Biochemist: This site on tellurite methyltransferase mixes greasy aromatic rings with acidic and basic side chains, so a binder has to cover the rings without stranding the charges. Our candidate is a 64-residue minibinder.

The target sequence: MSNWTSYYAATAGGAPRATLLQGLALWTEPPARALDLGCGTGRDTLVLLERGWQVLAVDAEAAALSELRQRVPNALSDRLDTRQASFETLELERYDLVNSSFALPFCEPARFAELWARITSATRSGGLFCGQLFGERDSWARKGVTVVSEVGLQRLLEGWDVLHHREEEEDGHTPVGQPKHWHIHHLVLRRR

The starting binder: DDDDDDDDDDDDRENLKWIMDLFDDYIRAMRSGDGEISERDDILFTIAPRFLMLILRRMARRRR

The two are predicted to dock like this:
Amino acid sequence: MSNWTSYYAATAGGAPRATLLQGLALWTEPPARALDLGCGTGRDTLVLLERGWQVLAVDAEAAALSELRQRVPNALSDRLDTRQASFETLELERYDLVNSSFALPFCEPARFAELWARITSATRSGGLFCGQLFGERDSWARKGVTVVSEVGLQRLLEGWDVLHHREEEEDGHTPVGQPKHWHIHHLVLRRR
Amino acid sequence: DDDDDDDDDDDDRENLKWIMDLFDDYIRAMRSGDGEISERDDILFTIAPRFLMLILRRMARRRR
């Protein structure tokens, strides 16, 4: 891959993730502050902005953030702040909604429990978390992605009410034919 | 066993290669296709840059 800018331009778009839409459907207060952690080119950030949220969009890849900024209409840009940071270095403030779609498994496993504690502390009581974790049977566990066991998930969920949990497990293949076993937890949580 | 490190390096190189090839092929398919991709391919497309960066960090640590 010789040009991340071309990659993100070609791959930008796509619908918001279902967990975010589910969380927004359950939100009964005015839009407030959201964190989009691992935002990519902003498929979820854009719907948050369109719904009136003030968004901090975080990604480690500057080219993804550049594409996001190009996609945000000028009328909504006052509600967006972008920040290039890794999970391990990011300082979190306080948020009413934390979204992280298909990003947390790529936090270093040894640092994940600390990251989750920081997300939990940064989500105000009554606030939401929307996102995904990989389960321990995902075939990329051996490749160093962060996965959670069933017991580990229950520990992470302490201090949260589970509004939605969909667990997927499925045999599949990468587009080039390598076997890939998927194990995914889709979560919508409310902070107690 | 010291051979475990060599196996991990080979795995990382294979994953790097297919991710790079996947990005090129996927971008071309997205631009020229009917616009429908499976949910699994969409997820792979979303996460592949993060997985690539994980692999590159692992490779860099091993070379130092």

Structural biologist: The structures and binding effects here are all model predictions, and experiments might show otherwise. Two binder helices meet the target. Each variant carries substitutions in the binder and is compared with the working design, the best so far.

Biochemist: Phe51, in the second helix, lies against target Phe106, Trp140 and Lys143. Would Phe51Leu hurt the binder's grip?

Structural biologist: No, predicted binding holds steady. Leucine loses Lys143 but still meets both rings, which apparently suffices. Phe51 stays.

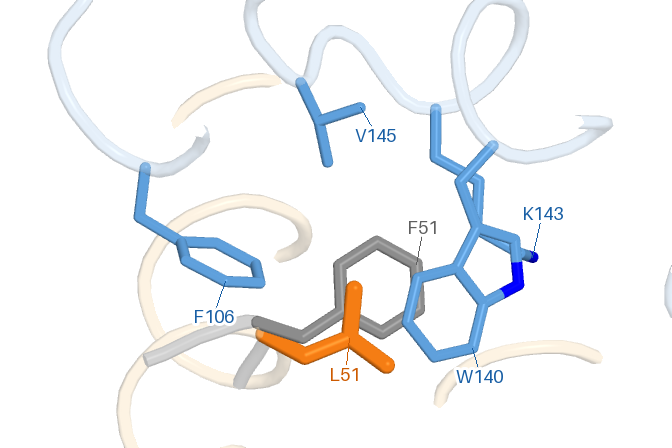
Phe51Leu beside Phe106, Trp140 and Lys143, with the old side chain gray, the new one orange and target residues blue. Only one of the repeated predictions is pictured each time, with dashes for its possible hydrogen bonds; the text counts only contacts that most of the models share.

Biochemist: Arg40 forms salt bridges with target Glu168 and Glu170 and rests on Trp182. Does Arg40Gln bind more tightly or more loosely?

Structural biologist: Neither, as modelled, so Arg40 remains. Glutamine hydrogen-bonds to Glu170 and keeps Trp182, suggesting that the positive charge is dispensable.

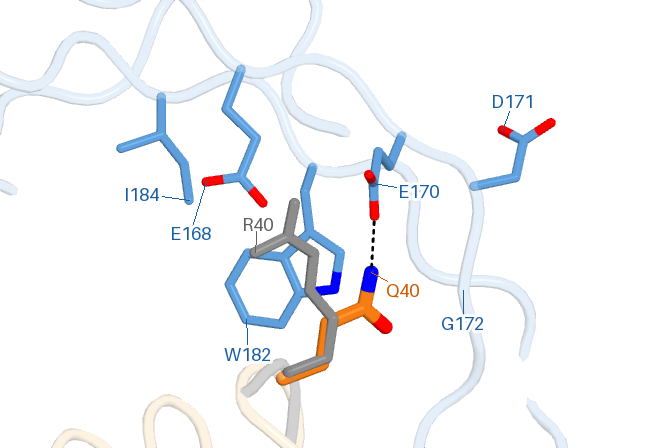
Arg40Gln near target Glu168, Glu170 and Trp182.

Biochemist: Asn15, in the first helix, grazes target Lys143 and Gln178, while Leu52 contacts Trp4. Should Asn15Asp with Leu52Ala keep, gain or lose binding?

Structural biologist: It is predicted to gain, and becomes the working design. Asp15 pairs with Lys143, replacing the salt bridge from binder Asp11, and Ala52 still touches Trp4. A better-placed charge may help, but the two substitutions cannot be separated.

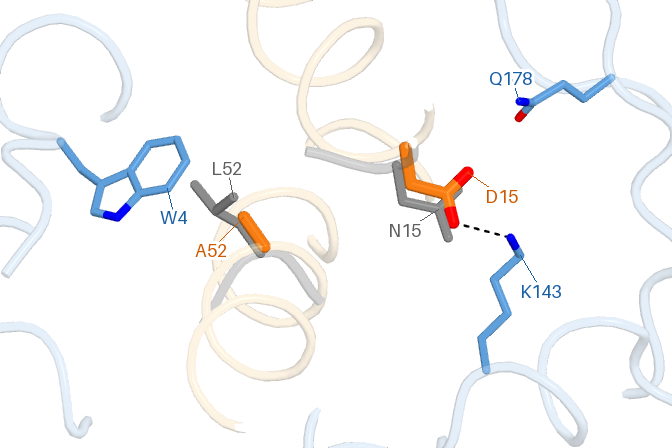
Asn15Asp and Leu52Ala with target Trp4, Lys143 and Gln178.

Biochemist: Asp42 pairs with target Arg17 and Arg43, and Arg61 with Glu108. What do Asp42Ser and Arg61Phe together do to affinity?

Structural biologist: They leave predicted affinity alone and are set aside. Serine hydrogen-bonds to both arginines, perhaps standing in for the salt bridges. Phe61 finds no lasting partner.

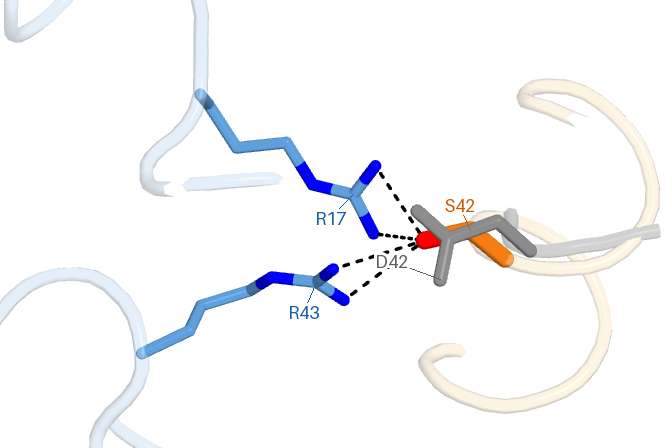
Asp42Ser beside target Arg17 and Arg43.

Biochemist: Tyr26 leans on target Thr11. Which binds more tightly, Tyr26Trp or the working design?

Structural biologist: They look equivalent in the predictions, so tyrosine stays. The larger ring meets Pro175 instead, seemingly an even trade.

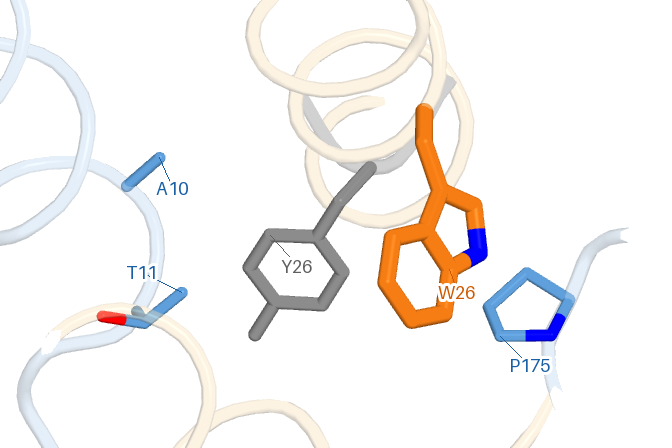
Tyr26Trp with target Ala10, Thr11 and Pro175.

Biochemist: Ile47 sits among target Phe106, Trp140 and Trp182, and Met53 just brushes Trp4 and Glu61. Is Ile47Tyr with Met53Gln better, worse or the same?

Structural biologist: Worse, by prediction, and it is dropped. Tyr47 additionally reaches Phe102 and Phe134, and Gln53 hydrogen-bonds to Glu61, so the added contacts don't explain the loss. Tyrosine's bulk or hydroxyl may suit this aromatic pocket poorly, though Gln53 could be responsible.

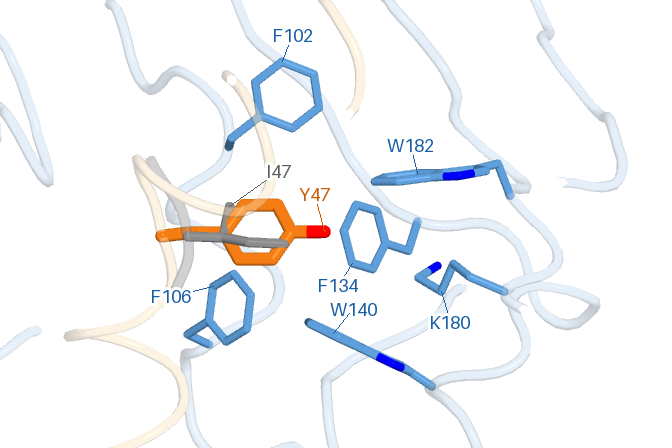
Ile47Tyr among target Phe102, Phe106, Phe134, Trp140 and Trp182.

Biochemist: Phe23 contacts target Tyr7. Arg50 pairs with Asp59, hydrogen-bonds to the Gly38 backbone and touches Ala103 and Phe106. Would Phe23Arg with Arg50His weaken binding?

Structural biologist: No, it should hold steady, and neither is adopted. His50 retains only Phe106. Arg23, however, lies along Trp4 and Tyr7 and bonds to the Asn3 backbone, while other first-helix residues also reach those rings. Gains there may offset losses at position 50.

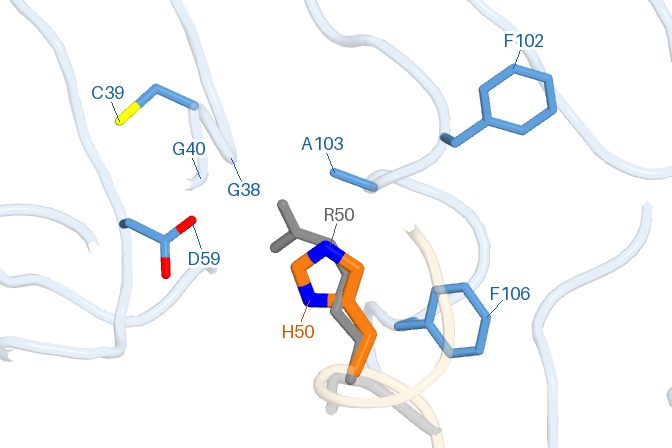
Arg50His near target Gly38, Asp59, Ala103 and Phe106.

Biochemist: Ile43 nestles against target Phe102 and Trp182. Is Ile43Ala tighter or looser?

Structural biologist: Looser in the model, so Ile43 stays. Alanine touches the same rings, but a lone methyl group probably buries too little of their surface.

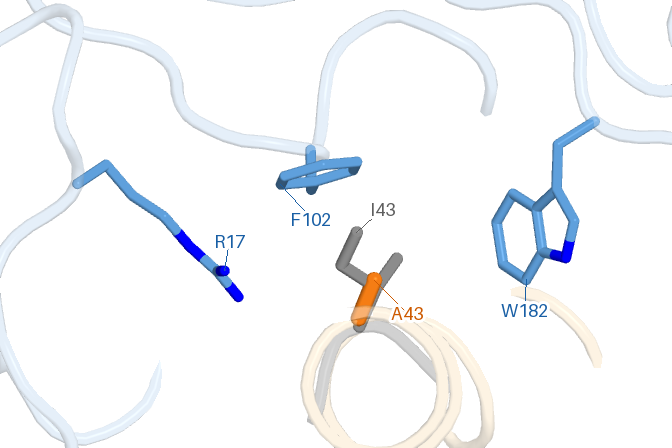
Ile43Ala with target Arg17, Phe102 and Trp182.

Biochemist: Ile19 skims target Trp4, and Glu39 sits near the like-charged Glu168. Is Ile19Leu with Glu39Ser expected to keep, gain or lose binding?

Structural biologist: Likely to keep it, leaving the working design unchanged. Leu19 is just as peripheral, and Ser39 has no stable contact. The repulsion it removes may have been weak.

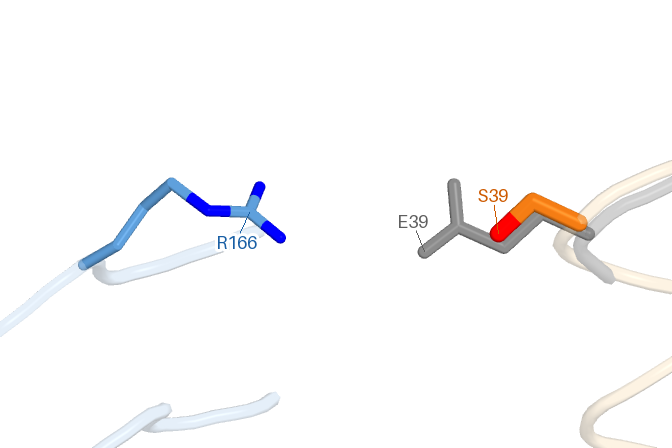
Glu39Ser near target Arg166.

Biochemist: Asp42 still pairs with the target's two arginines, and Phe51 contacts Phe106, Trp140, Lys143 and Val145. How does Asp42Ser with Phe51Tyr affect affinity?

Structural biologist: Computed affinity is about the same, so neither goes forward. Serine again hydrogen-bonds to both arginines, and Tyr51 keeps all but Val145. Phenylalanine, leucine and tyrosine each seem able to cover those two rings.

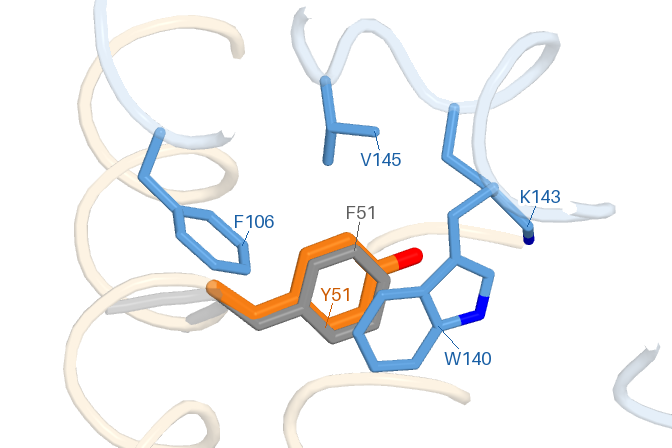
Phe51Tyr beside target Phe106, Trp140, Lys143 and Val145.

Biochemist: Ile47 occupies the aromatic pocket, and Pro49 meets target Trp4, Tyr7 and Tyr8. Compare Ile47Leu plus Pro49Asp with the working design.

Structural biologist: Predicted binding is equivalent, and the working design stands. Leu47 adds Phe102 and Phe134, as tyrosine did, but remains compact and nonpolar. Asp49 gives up Trp4 and hydrogen-bonds to Tyr8. Both may be tolerated, or their effects may cancel.

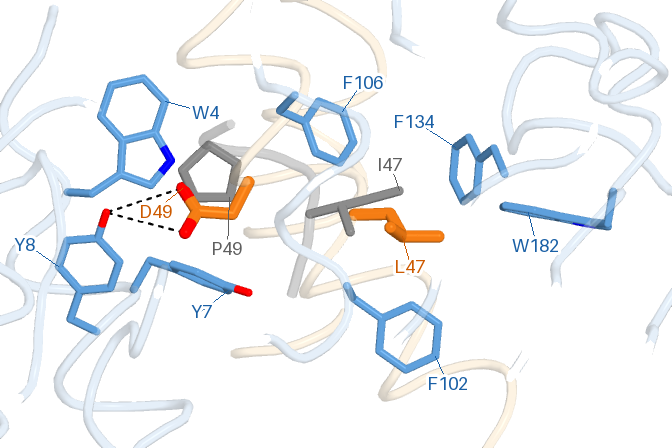
Ile47Leu and Pro49Asp with target Trp4, Tyr7, Tyr8, Phe106 and Trp182.

Biochemist: Leu44 touches target Trp140, Pro175 and Trp182, while Arg58 lies against Lys143 and bonds to its backbone. Does Leu44Glu with Arg58Tyr fare better, worse or the same?

Structural biologist: It is predicted to bind worse and is discarded. Glu44 keeps only Trp182, Tyr58 makes no steady contact, and binder Leu22 loses Pro175. A carboxylate on a nonpolar patch is plausibly costly, but the lost hydrogen bond could also matter.

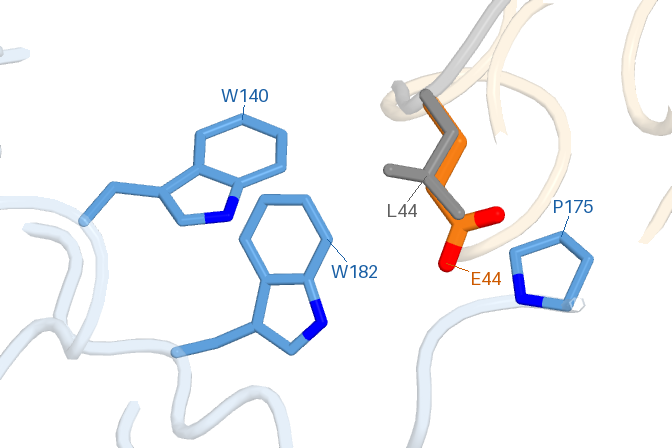
Leu44Glu near target Trp140, Pro175 and Trp182.

Biochemist: Trp18 spans target Trp140 and Thr174 through Val176, and hydrogen-bonds to Gln178. Arg40 bridges Glu168 and Glu170. Would Trp18Glu with Arg40Lys loosen the grip?

Structural biologist: No, the modelled grip is similar, and the originals stay. Lysine preserves both salt bridges, while Glu18 touches only Gln178. Binder Asp41, Leu44 and Phe45 pick up contacts with the Thr174–Pro175 stretch, possibly compensating for the missing ring.

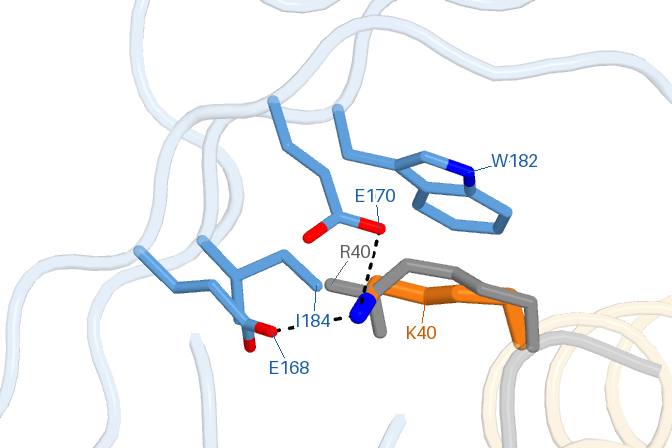
Arg40Lys with target Glu168, Glu170 and Trp182.

Biochemist: Leu22 rests on target Pro175. Does Leu22Ile bind more tightly or more loosely?

Structural biologist: About equally, the predictions say, so leucine remains. Isoleucine offers the proline a similar hydrocarbon surface, and its branching seems unimportant.

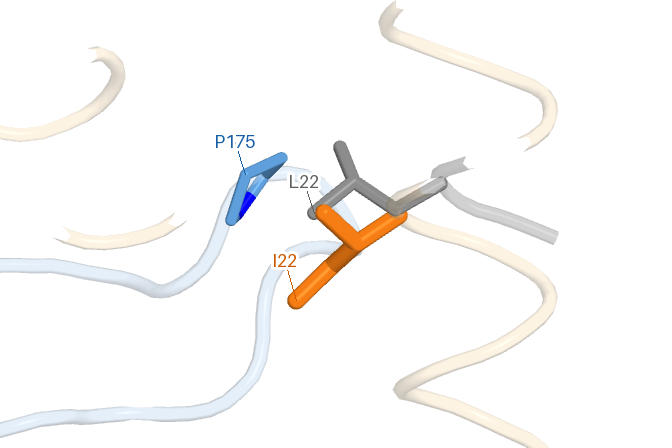
Leu22Ile against target Pro175.

Biochemist: Arg57 forms a salt bridge with target Glu108. Should Arg57Thr keep, gain or lose binding?

Structural biologist: It is expected to keep it, and is not taken up. Threonine has no steady partner, but binder Arg61 also pairs with Glu108, which may make one arginine redundant.

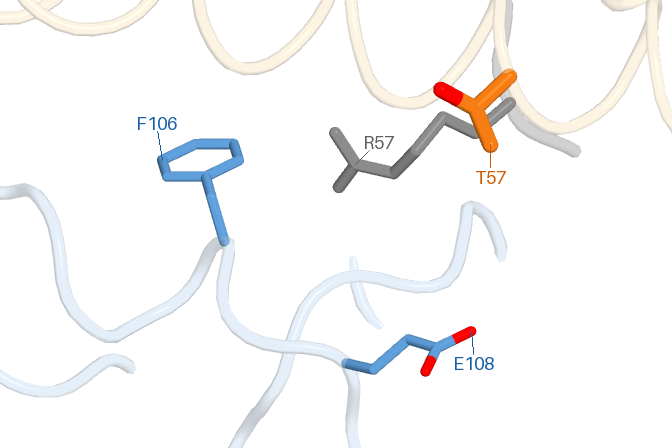
Arg57Thr near target Phe106 and Glu108.

Biochemist: Pro49, within the second helix, contacts target Trp4, Tyr7 and Tyr8. What does Pro49Ile do to affinity?

Structural biologist: It raises predicted affinity, and Ile49 joins the working design. Isoleucine meets the same three rings. Binder Leu16 and Met20 now reach Trp4 and Asp24 hydrogen-bonds to Tyr7, although Trp18 leaves Thr174 through Val176. Replacing proline restores a backbone NH, but the aspartate variant had that without a gain, so the nonpolar side chain probably matters.

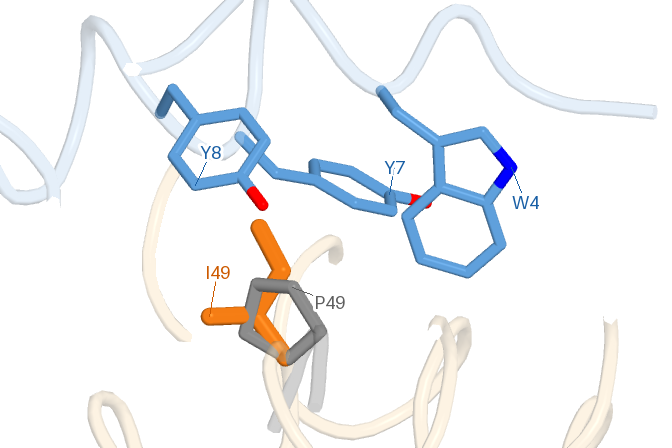
Pro49Ile against target Trp4, Tyr7 and Tyr8.

Biochemist: Met30 has no lasting contact with the target. Which binds more tightly, Met30His or the new working design?

Structural biologist: Neither, as computed, so methionine stays. Histidine finds no partner either, consistent with a position outside the interface.

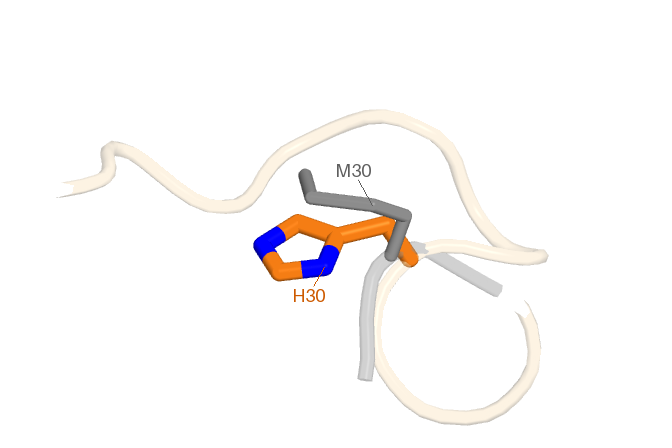
Met30His, with no target residue near enough to draw.

Biochemist: Leu56 lies against target Trp4. Is Leu56Tyr better, worse or the same?

Structural biologist: The same in predicted binding, and it is not kept. Tyrosine retains the contact and adds a hydrogen bond to Trp4, which may merely replace one to water.

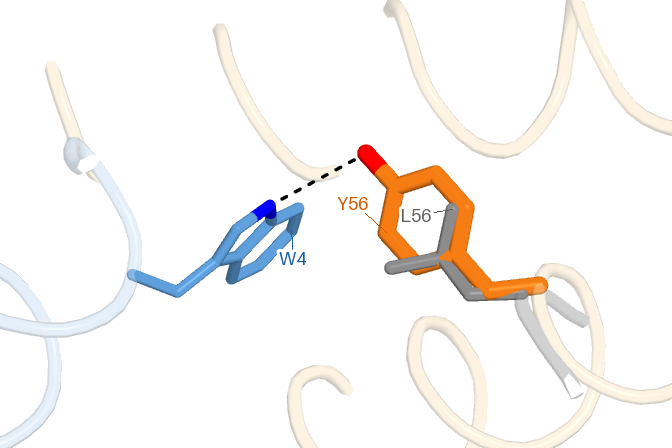
Leu56Tyr beside target Trp4.

Biochemist: Which design is best overall?

Structural biologist: The one carrying Asn15Asp, Leu52Ala and Pro49Ile. It is predicted to bind far better than the starting design, with a confidently modelled interface.

Its sequence: DDDDDDDDDDDDREDLKWIMDLFDDYIRAMRSGDGEISERDDILFTIAIRFAMLILRRMARRRR

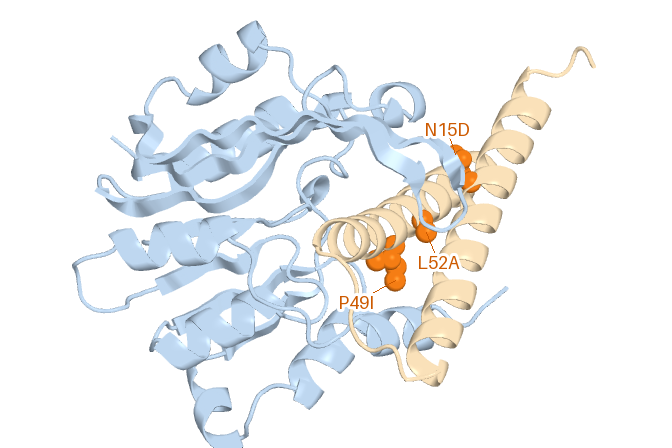
The final complex, with the target pale blue, the binder pale orange and side chains that differ from the start as orange spheres.

Biochemist: What does this target want from a binder?

Structural biologist: The predictions favor nonpolar side chains along the second helix, covering two aromatic patches. Binder Ile43, Leu44, Ile47 and Phe51 cover the one built around target Phe102, Phe106, Trp140 and Trp182. Ile49 meets the other, at Trp4, Tyr7 and Tyr8, with support from the first helix. The clearest preferences, each from a single substitution, are isoleucine over alanine at 43 and over proline at 49. Position 51 accepts leucine or an aromatic ring, and alanine suffices at 52.

Around these patches, the favored design pairs Asp15 with target Lys143, Arg40 with Glu168 and Glu170, Asp42 with Arg17 and Arg43, and Arg50 with Asp59. Several salt bridges look replaceable, and neutral hydrogen-bonding side chains serve at 40 and 42.

The predictions argue against shrinking Ile43 and, less certainly because each came with a second substitution, against tyrosine at 47 or glutamine at 53, and glutamate at 44 or tyrosine at 58. They reward well-fitted nonpolar contact with the rings more clearly than extra hydrogen bonds.